Q: How does a binder grip a surface where charged side chains and polar backbone, both comfortable in water, lie among greasy patches? That is the problem at this site on a bacterial HNH domain-containing protein, and the binder is a nanobody.

The target sequence: MPCQLCQRPVDDLTEHHLVPRQHTRRRQLPTSETVLLCRPCHKQIHTLFDNHTLARDLNTLEQLQAEPKLQTFVAWVRKQQPHKRVRSYR

The starting nanobody: QVQLQESGGGLVQPGGSLRLSCAASGRTLSGPYLSWFRQAPGKEREFVAVAGRFSGSLFYADSVQGRFTVSRDDAKNTVYLQMNSLKPEDTAVYYCAIIVVRDDGRLQIYWGQGTQVTVSA

Predicted starting complex, target first:
Amino acid sequence: MPCQLCQRPVDDLTEHHLVPRQHTRRRQLPTSETVLLCRPCHKQIHTLFDNHTLARDLNTLEQLQAEPKLQTFVAWVRKQQPHKRVRSYR
Amino acid sequence: QVQLQESGGGLVQPGGSLRLSCAASGRTLSGPYLSWFRQAPGKEREFVAVAGRFSGSLFYADSVQGRFTVSRDDAKNTVYLQMNSLKPEDTAVYYCAIIVVRDDGRLQIYWGQGTQVTVSA
């Protein structure tokens, strides 16, 4: 199963809630849909955007895929080998 | 104990359509990710499509984007793959899979037996 953001075939995918759980629980809403992301992509999303921004503006896979800062990161991370550790940055 | 059985494969001409079905027993399909993979002779198994846990997040391999549609019917405990505009390079054994995120965060994948799709020019 490839990462749903960068499409690299990696062994260790993590589950990202499209609307952060803290946001939905505070408002007594159901748990949101999820996507499977590699650790670098998952960490980069939370490095760049707070939970409020994710819930408001980046709550679909399509919105994440279209986000310019994430597209820049994905272009870079796709050049790395799947098992290489990558750093998150602003 | 989950068992998955694909059906709907067959021989089709280029440009044709097929609809694959995958029936599950021993587990409901609500909750896990529902996915399709394929394997052509001499190649590694490759990802085709996945429906998220609530079917709101659909994701496709670039090679099938816009031609294939994954869906689920939780009442029938069945996942589907609608394949349109088929090409000879789509010839493969198609596997459905369910992907469960375990409590420890690891992925557990349960595979179907496969169904042959042949697109003959």
């Amino acid at each position: 199963m490839p990462c749903q953001l960068c499409q690299r075939p990696v062994d260790d995918l993590t589950e990202h809630h499209l609307v952060p759980r803290q946001h939905t629980r505070r408002r007594q809403l159901p748990t949101s849909e999820t996507v499977l992301l590699c650790r670098p992509c998952h960490k980069q999303i939370h490095t760049l955007f707070d939970n409020h921004t994710l819930a408001r503006d980046l709550n679909t896979l399509e919105q994440l895929q279209a986000e310019p800062k994430l597209q820049t990161f994905v272009a870079w991370v796709r050049k790395q080998q799947p098992h290489k550790r990558v750093r998150s940055y602003r | 104990q989950v068992q998955l059985q694909e059906s709907g494969g067959g021989l089709v001409q280029p440009g044709g359509s097929l609809r694959l079905s995958c029936a599950a027993s021993g587990r409901t399909l609500s909750g896990p990710y529902l996915s399709w993979f394929r394997q052509a002779p001499g190649k590694e198994r490759e990802f085709v499509a996945v429906a998220g846990r609530f079917s709101g997040s659909l994701f496709y391999a670039d090679s099938v984007q816009g031609r294939f549609t994954v869906s689920r019917d939780d009442a029938k405990n069945t996942v589907y793959l609608q394949m349109n505009s088929l090409k000879p390079e789509d010839t493969a054994v198609y596997y459905c899979a369910i992907i469960v995120v375990r409590d420890d965060g690891r992925l557990q994948i349960y595979w179907g037996q496969g169904t042959q799709v042949t697109v003959s020019a």

A: It must replace the water it displaces with suitable polar partners while fitting the nonpolar surface. Every structure and outcome here is computed, and none is confirmed by experiment. Numbering is sequential along each chain, not an antibody scheme, and substitutions are always in the binder.

Q: In CDR2, Ser57 packs against target Glu33 and makes a backbone hydrogen bond with it, while Gln108 in CDR3 has no steady contact. How does Ser57Thr/Gln108Thr affect recognition?

A: Predicted recognition improves, and this becomes the current lead. Thr57 packs on target Glu33 and Leu61, while Thr108 stays unengaged. The added methyl at 57 may help, but this round cannot separate the substitutions.

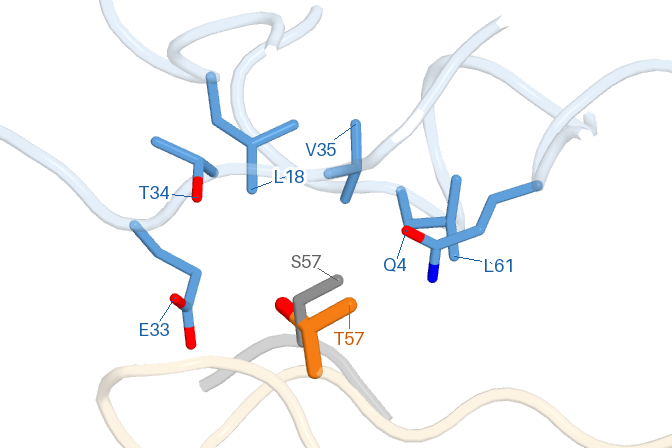
Ser57Thr near target Glu33 and Leu61, with the old side chain gray, the new one orange and target residues blue. In every panel, a dashed line is a polar contact in that particular model; the text goes by what most predictions agree on, which may be fewer bonds.

Q: Phe54 in CDR2 packs on target Ser32 and Glu33, with a backbone hydrogen bond to the latter. What is the net effect of Phe54Leu?

A: A net gain in predicted binding, so it is carried forward. Leu54 keeps both interactions with Glu33 and leaves Ser32. A smaller side chain may sit more easily against this polar target loop.

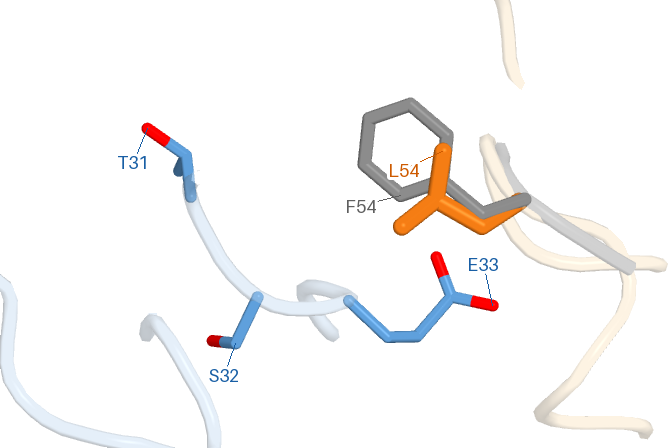
Phe54Leu beside target Ser32 and Glu33.

Q: Val101 in CDR3 packs on target Glu15. Would Val101Asn be a step backward?

A: Yes, predicted binding worsens greatly. Asn101 hydrogen-bonds to Glu15, but binder Ser55 loses its backbone bond to target Glu33, and binder Phe59 leaves target Leu61. The new bond may not repay the cost of dehydrating an amide and disturbing the fit.

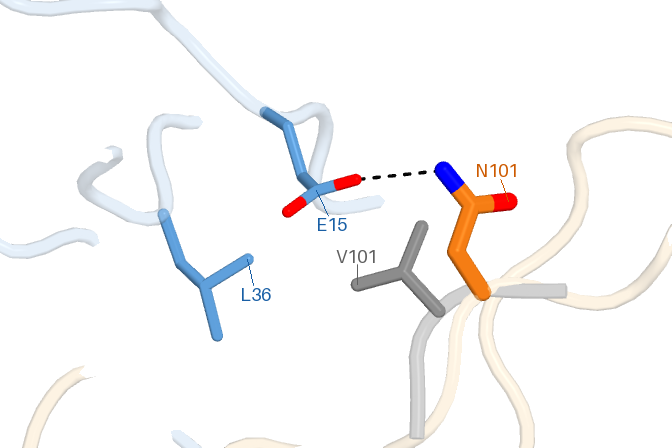
Val101Asn with target Glu15 and Leu36.

Q: Tyr33 in CDR1 hydrogen-bonds to target Glu15 and Thr34 and packs on Thr34, Val35 and Leu36. Is Tyr33Asp a stronger or weaker candidate?

A: Much weaker, the prediction suggests, with no reliable pose. Aspartate removes the ring and would probably bring negative charge near the target's glutamate.

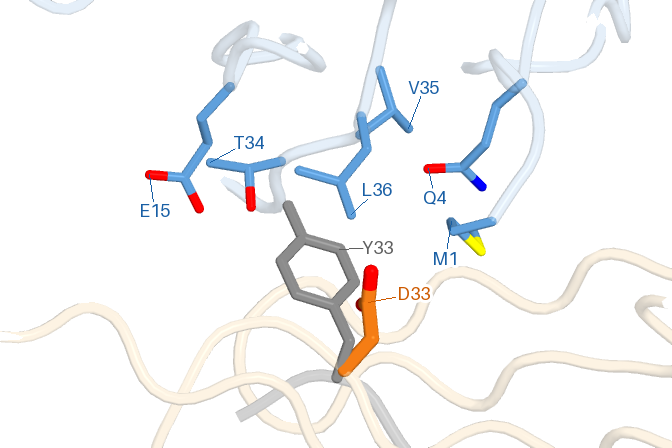
Tyr33Asp laid onto the current lead's pose, near target Glu15, Thr34 and Leu36.

Q: Arg53 in CDR2 forms a salt bridge with target Glu15 and a backbone hydrogen bond with target Glu33. Val101 also touches Glu15. With Arg53Ser/Val101Arg, do we lose affinity?

A: Yes, predicted affinity falls sharply, and no convincing complex emerges. An arginine at 101 apparently cannot stand in for the one at 53, though either substitution could be responsible.

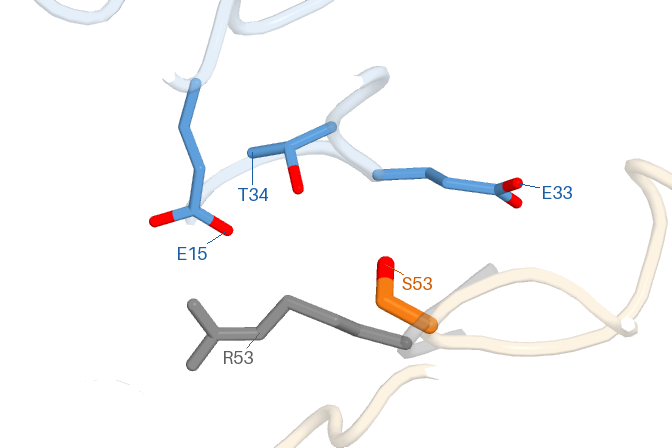
Arg53Ser with target Glu15, Glu33 and Thr34.

Q: Next to that bridging arginine's position in CDR2 comes a stretch ending in Leu58, which only grazes target Leu61. What does Arg53Thr/Leu58Ala do to complex formation?

A: It is predicted to be strongly disfavoured. Thr53 only brushes the target, and Ala58 has no steady contact. Binder Thr57 gains a hydrogen bond to target Glu33, but binder Ser55 and Gly56 lose their backbone bonds to it. The missing salt bridge is a likely cause, though it is not tested alone.

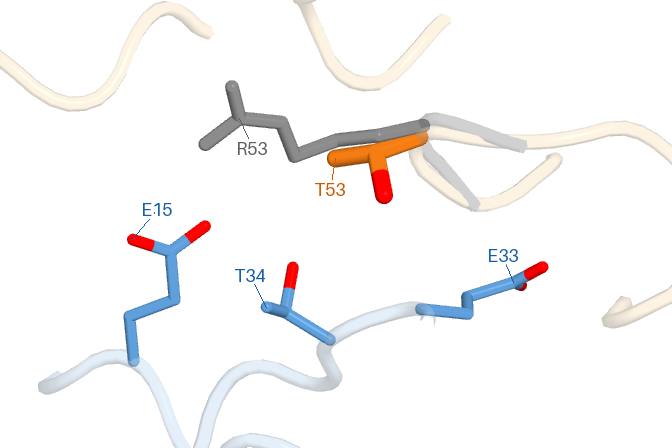
Arg53Thr with target Glu15, Glu33 and Thr34.

Q: Gly56 in CDR2 makes a backbone hydrogen bond with target Glu33. How does Gly56Ile affect recognition?

A: Predicted recognition looks essentially the same, so the current lead stays. Ile56 keeps the bond and packs on Glu33, and a little packing appears elsewhere. There seems to be room for a side chain but little reward.

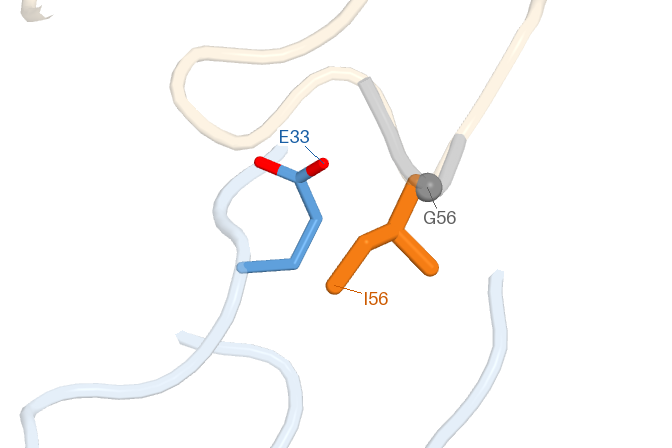
Gly56Ile beside target Glu33.

Q: Phe59 in CDR2 packs on target Gln4, Gln7 and Leu61, and Leu107 in CDR3 on target Leu13 and Leu36. What is the net effect of Phe59Leu/Leu107Met?

A: A large net loss in predicted binding, with no dependable pose. Both replacements remain hydrophobic, so shape probably matters at one or both positions.

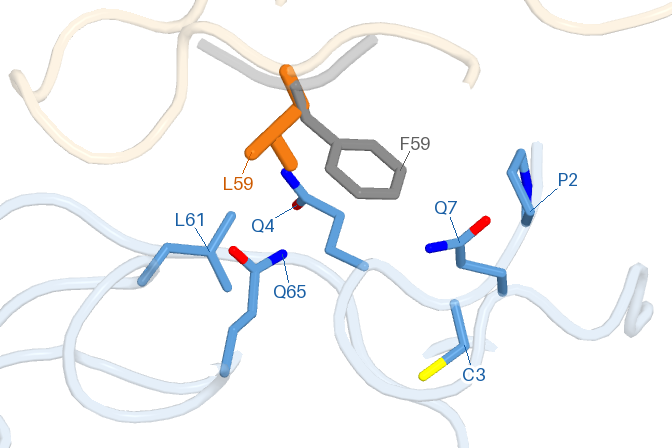
Phe59Leu laid onto the current lead's pose, near target Gln4, Gln7 and Leu61.

Q: Back at Gly56 and its backbone bond to target Glu33, would Gly56Arg be a step backward?

A: No, the prediction is more like standing still, and it is not adopted. Arg56 keeps the bond and packs on Glu33 without forming a salt bridge. The backbone seems to matter more here than the side chain.

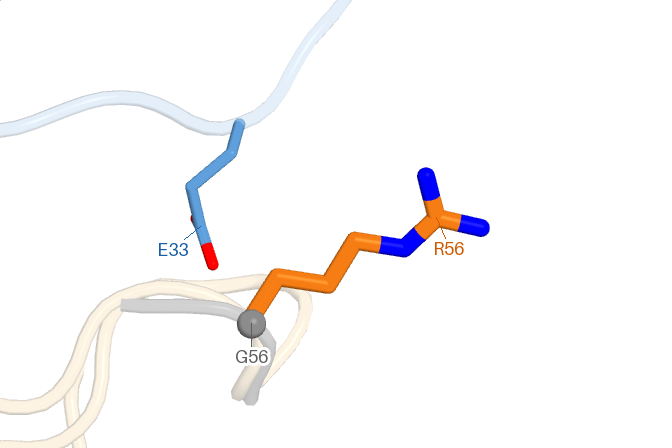
Gly56Arg beside target Glu33.

Q: Tyr33 offers both hydrogen bonds and packing along the target strand around Thr34. Is Tyr33Ile stronger or weaker?

A: Far weaker by prediction, with no trustworthy pose. Isoleucine is hydrophobic but lacks the flat ring and hydroxyl, so greasiness alone seems insufficient.

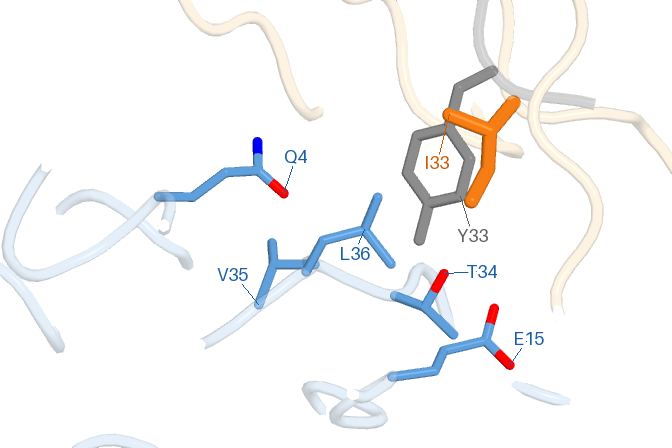
Tyr33Ile with target Glu15, Thr34, Val35 and Leu36.

Q: Val50 in CDR2 packs on target Met1, and Leu107 on target Leu13 and Leu36. With Val50Thr/Leu107Val, do we lose affinity?

A: Yes, expected affinity drops steeply. Thr50 still meets Met1, but Val107 hardly reaches Leu13, and binder Tyr33 loses its hydrogen bond to target Glu15. Either the shorter side chain or a hydroxyl beside methionine could loosen the fit.

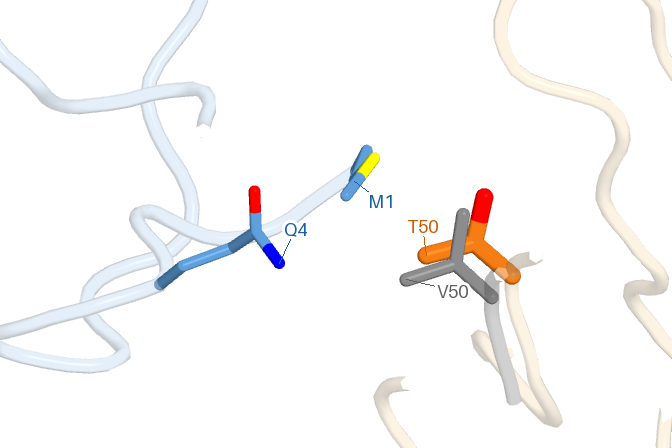
Val50Thr with target Met1 and Gln4.

Q: Tyr33Phe removes only the hydroxyl that bonds to target Glu15 and Thr34. What happens to complex formation?

A: It is predicted to be disfavoured, though less than with aspartate or isoleucine. Phe33 still packs on target Thr34, Val35 and Leu36 but makes no hydrogen bonds. This suggests that the ring holds the pose and the hydroxyl adds to it.

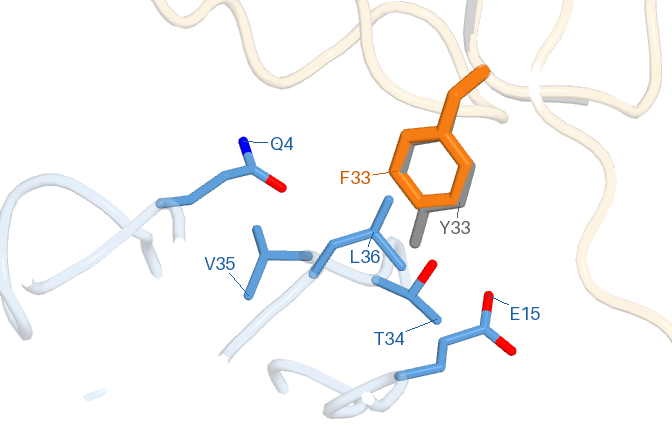
Tyr33Phe with target Glu15, Thr34, Val35 and Leu36.

Q: Leu54 packs on target Glu33 and bonds to it through the backbone. How does Leu54Trp affect recognition?

A: Predicted recognition suffers badly. Trp54 keeps both interactions, but its neighbour Ser55 loses its backbone bond to Glu33. Since leucine also beats phenylalanine, bulky rings may unsettle this loop.

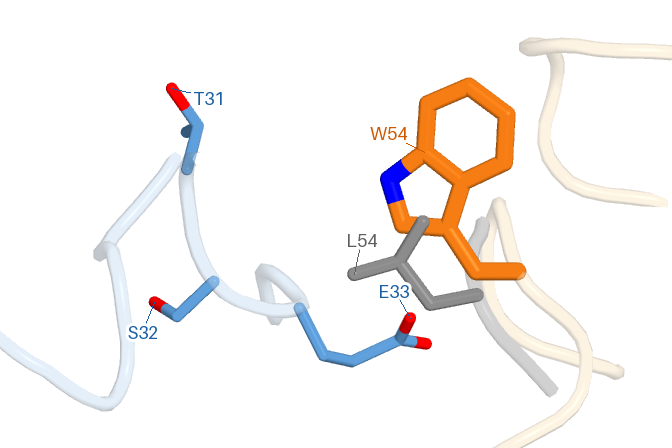
Leu54Trp beside target Ser32 and Glu33.

Q: Ile109 in CDR3 has no steady contact with the target. What is the net effect of Ile109Tyr?

A: A net gain in modelled binding, making this the current lead. Tyr109 hydrogen-bonds to the backbone of target Met1. Its length probably lets it reach a polar partner beside existing hydrophobic packing.

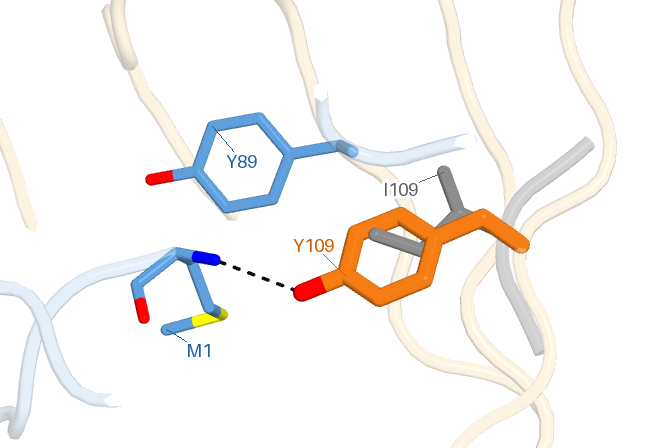
Ile109Tyr with target Met1 and Tyr89.

Q: In this lead, Ser55 in CDR2 only skims target Glu33. Would Ser55Gly be a step backward?

A: No, predicted binding holds level, and serine stays. Gly55 makes a backbone hydrogen bond to Glu33, so the serine side chain appears dispensable.

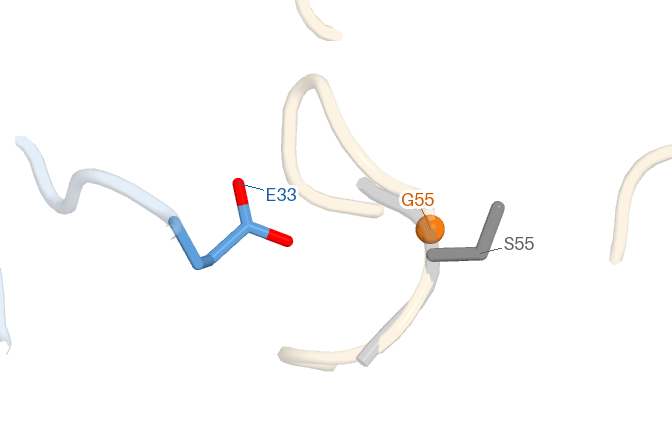
Ser55Gly beside target Glu33.

Q: Thr57 has a backbone bond to target Glu33 and packs on it and on target Leu61. Ile99 in CDR3 packs on target Met1. Is Thr57Ala/Ile99Leu stronger or weaker?

A: Weaker, the prediction suggests. Ala57 keeps Glu33 but loses Leu61, while Leu99 still meets Met1. The lost packing may matter, though the change in branching at 99 could too.

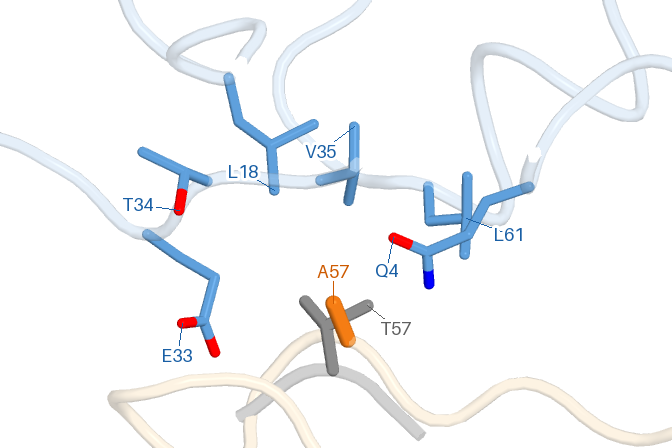
Thr57Ala with target Glu33 and Leu61.

Q: Ile99 packs on target Met1, and Tyr109 bonds to that residue's backbone. With Ile99Leu/Tyr109Phe, do we lose affinity?

A: Yes, computed affinity falls. Leu99 keeps its packing, but Phe109 scarcely touches Met1. That fits a useful hydroxyl at 109, although Ile99Leu appears in both weakened pairs and may share the blame.

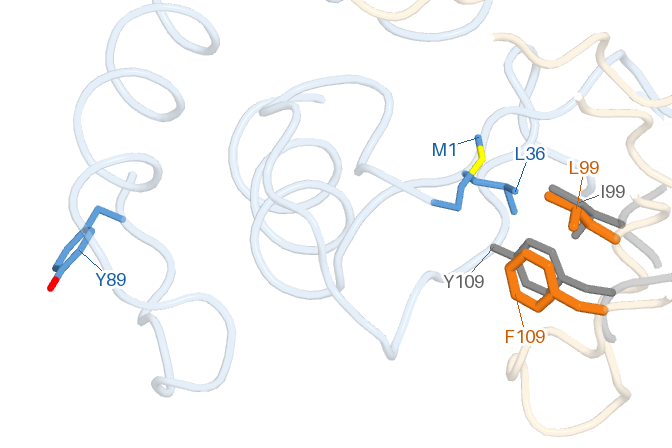
Ile99Leu/Tyr109Phe with target Met1, Leu36 and Tyr89.

Q: Gly52 in CDR2 lies just within reach of target Glu33, and Gly56 has its backbone bond there. What does Gly52Asn/Gly56Leu do to complex formation?

A: It is predicted to be favoured, and the pair enters the current lead. Asn52 hydrogen-bonds to target Gln4 and the backbone of target Thr34. Both new side chains pack on Glu33, and Leu56 keeps the backbone bond. Earlier substitutions at 56 were neutral, which points toward Asn52, but neither is tested alone.

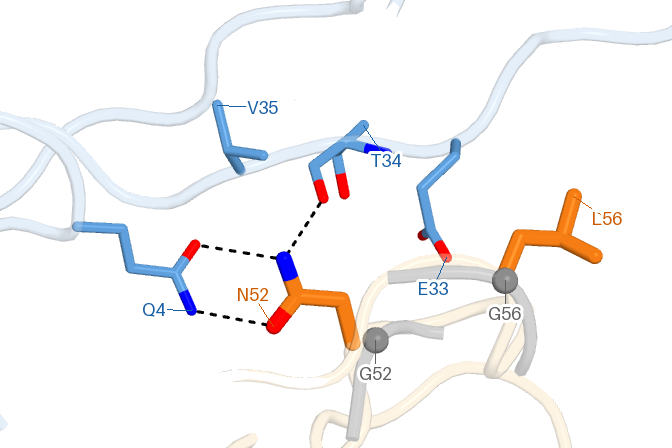
Gly52Asn/Gly56Leu with target Gln4, Glu33 and Thr34.

Q: Asn52 now links target Gln4 and Thr34 while resting on Glu33. How does Asn52Gln affect recognition?

A: Predicted recognition suffers severely. Gln52 keeps the Thr34 bond but trades Gln4 for Glu33. Binder Tyr33 and Arg53 lose their hydrogen bond and salt bridge to target Glu15. The extra methylene probably shifts the surrounding polar network.

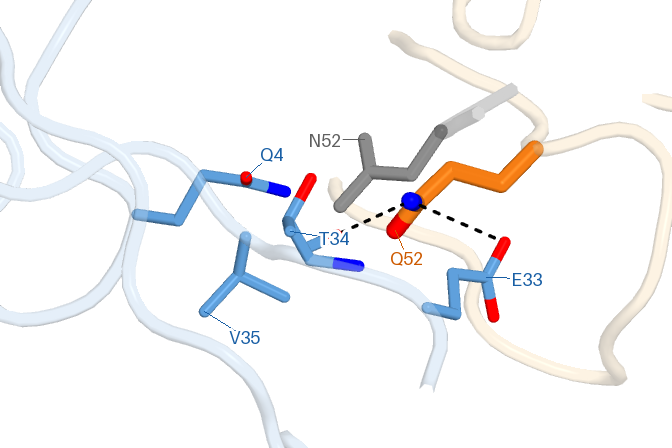
Asn52Gln with target Gln4, Glu33 and Thr34.

Q: Which design comes out best overall?

A: The one carrying Gly52Asn/Phe54Leu/Gly56Leu/Ser57Thr/Gln108Thr/Ile109Tyr. It is predicted to bind far better than the starting nanobody, with a confidently modelled interface.

Its sequence: QVQLQESGGGLVQPGGSLRLSCAASGRTLSGPYLSWFRQAPGKEREFVAVANRLSLTLFYADSVQGRFTVSRDDAKNTVYLQMNSLKPEDTAVYYCAIIVVRDDGRLTYYWGQGTQVTVSA

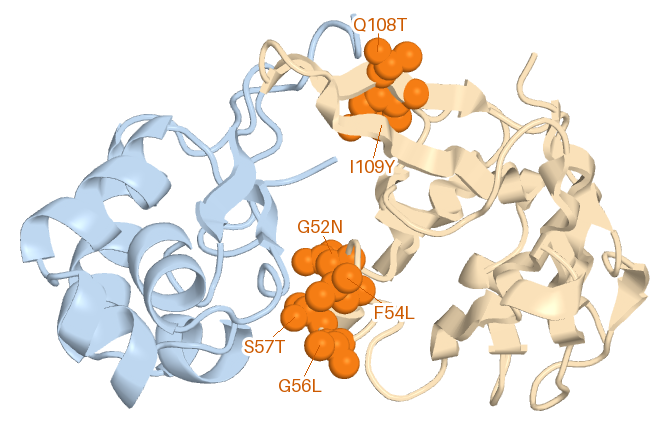
The whole final complex, with the target pale blue, the binder pale orange and side chains that differ from the start as orange spheres.

Q: What does this target want from a binder?

A: Around target Glu15, the predictions favour tyrosine at binder position 33, for both ring and hydroxyl, along with a salt-bridging arginine at 53 and a small nonpolar valine at 101.

Target Glu33 is held mainly by backbone hydrogen bonds from binder residues 53 to 57. There the predictions favour leucine over aromatics at 54, tolerate variation at 55 and 56, and lean toward threonine at 57 to reach target Leu61. At 52 they prefer the short amide of asparagine.

Target Met1 rests against the binder's framework Phe37 and Phe47, plus Val50 and Ile99, with Tyr109 bonding to its backbone. Binder Leu107 covers target Leu13 and Leu36, and binder Phe59 meets target Gln4. The case for keeping 50, 53, 59, 99 and 107 unchanged rests on paired substitutions, so it is less certain.

The predictions argue against removing the ring at 33, adding bulk at 54, lengthening the amide at 52, or gaining a hydrogen bond at the cost of the surrounding fit.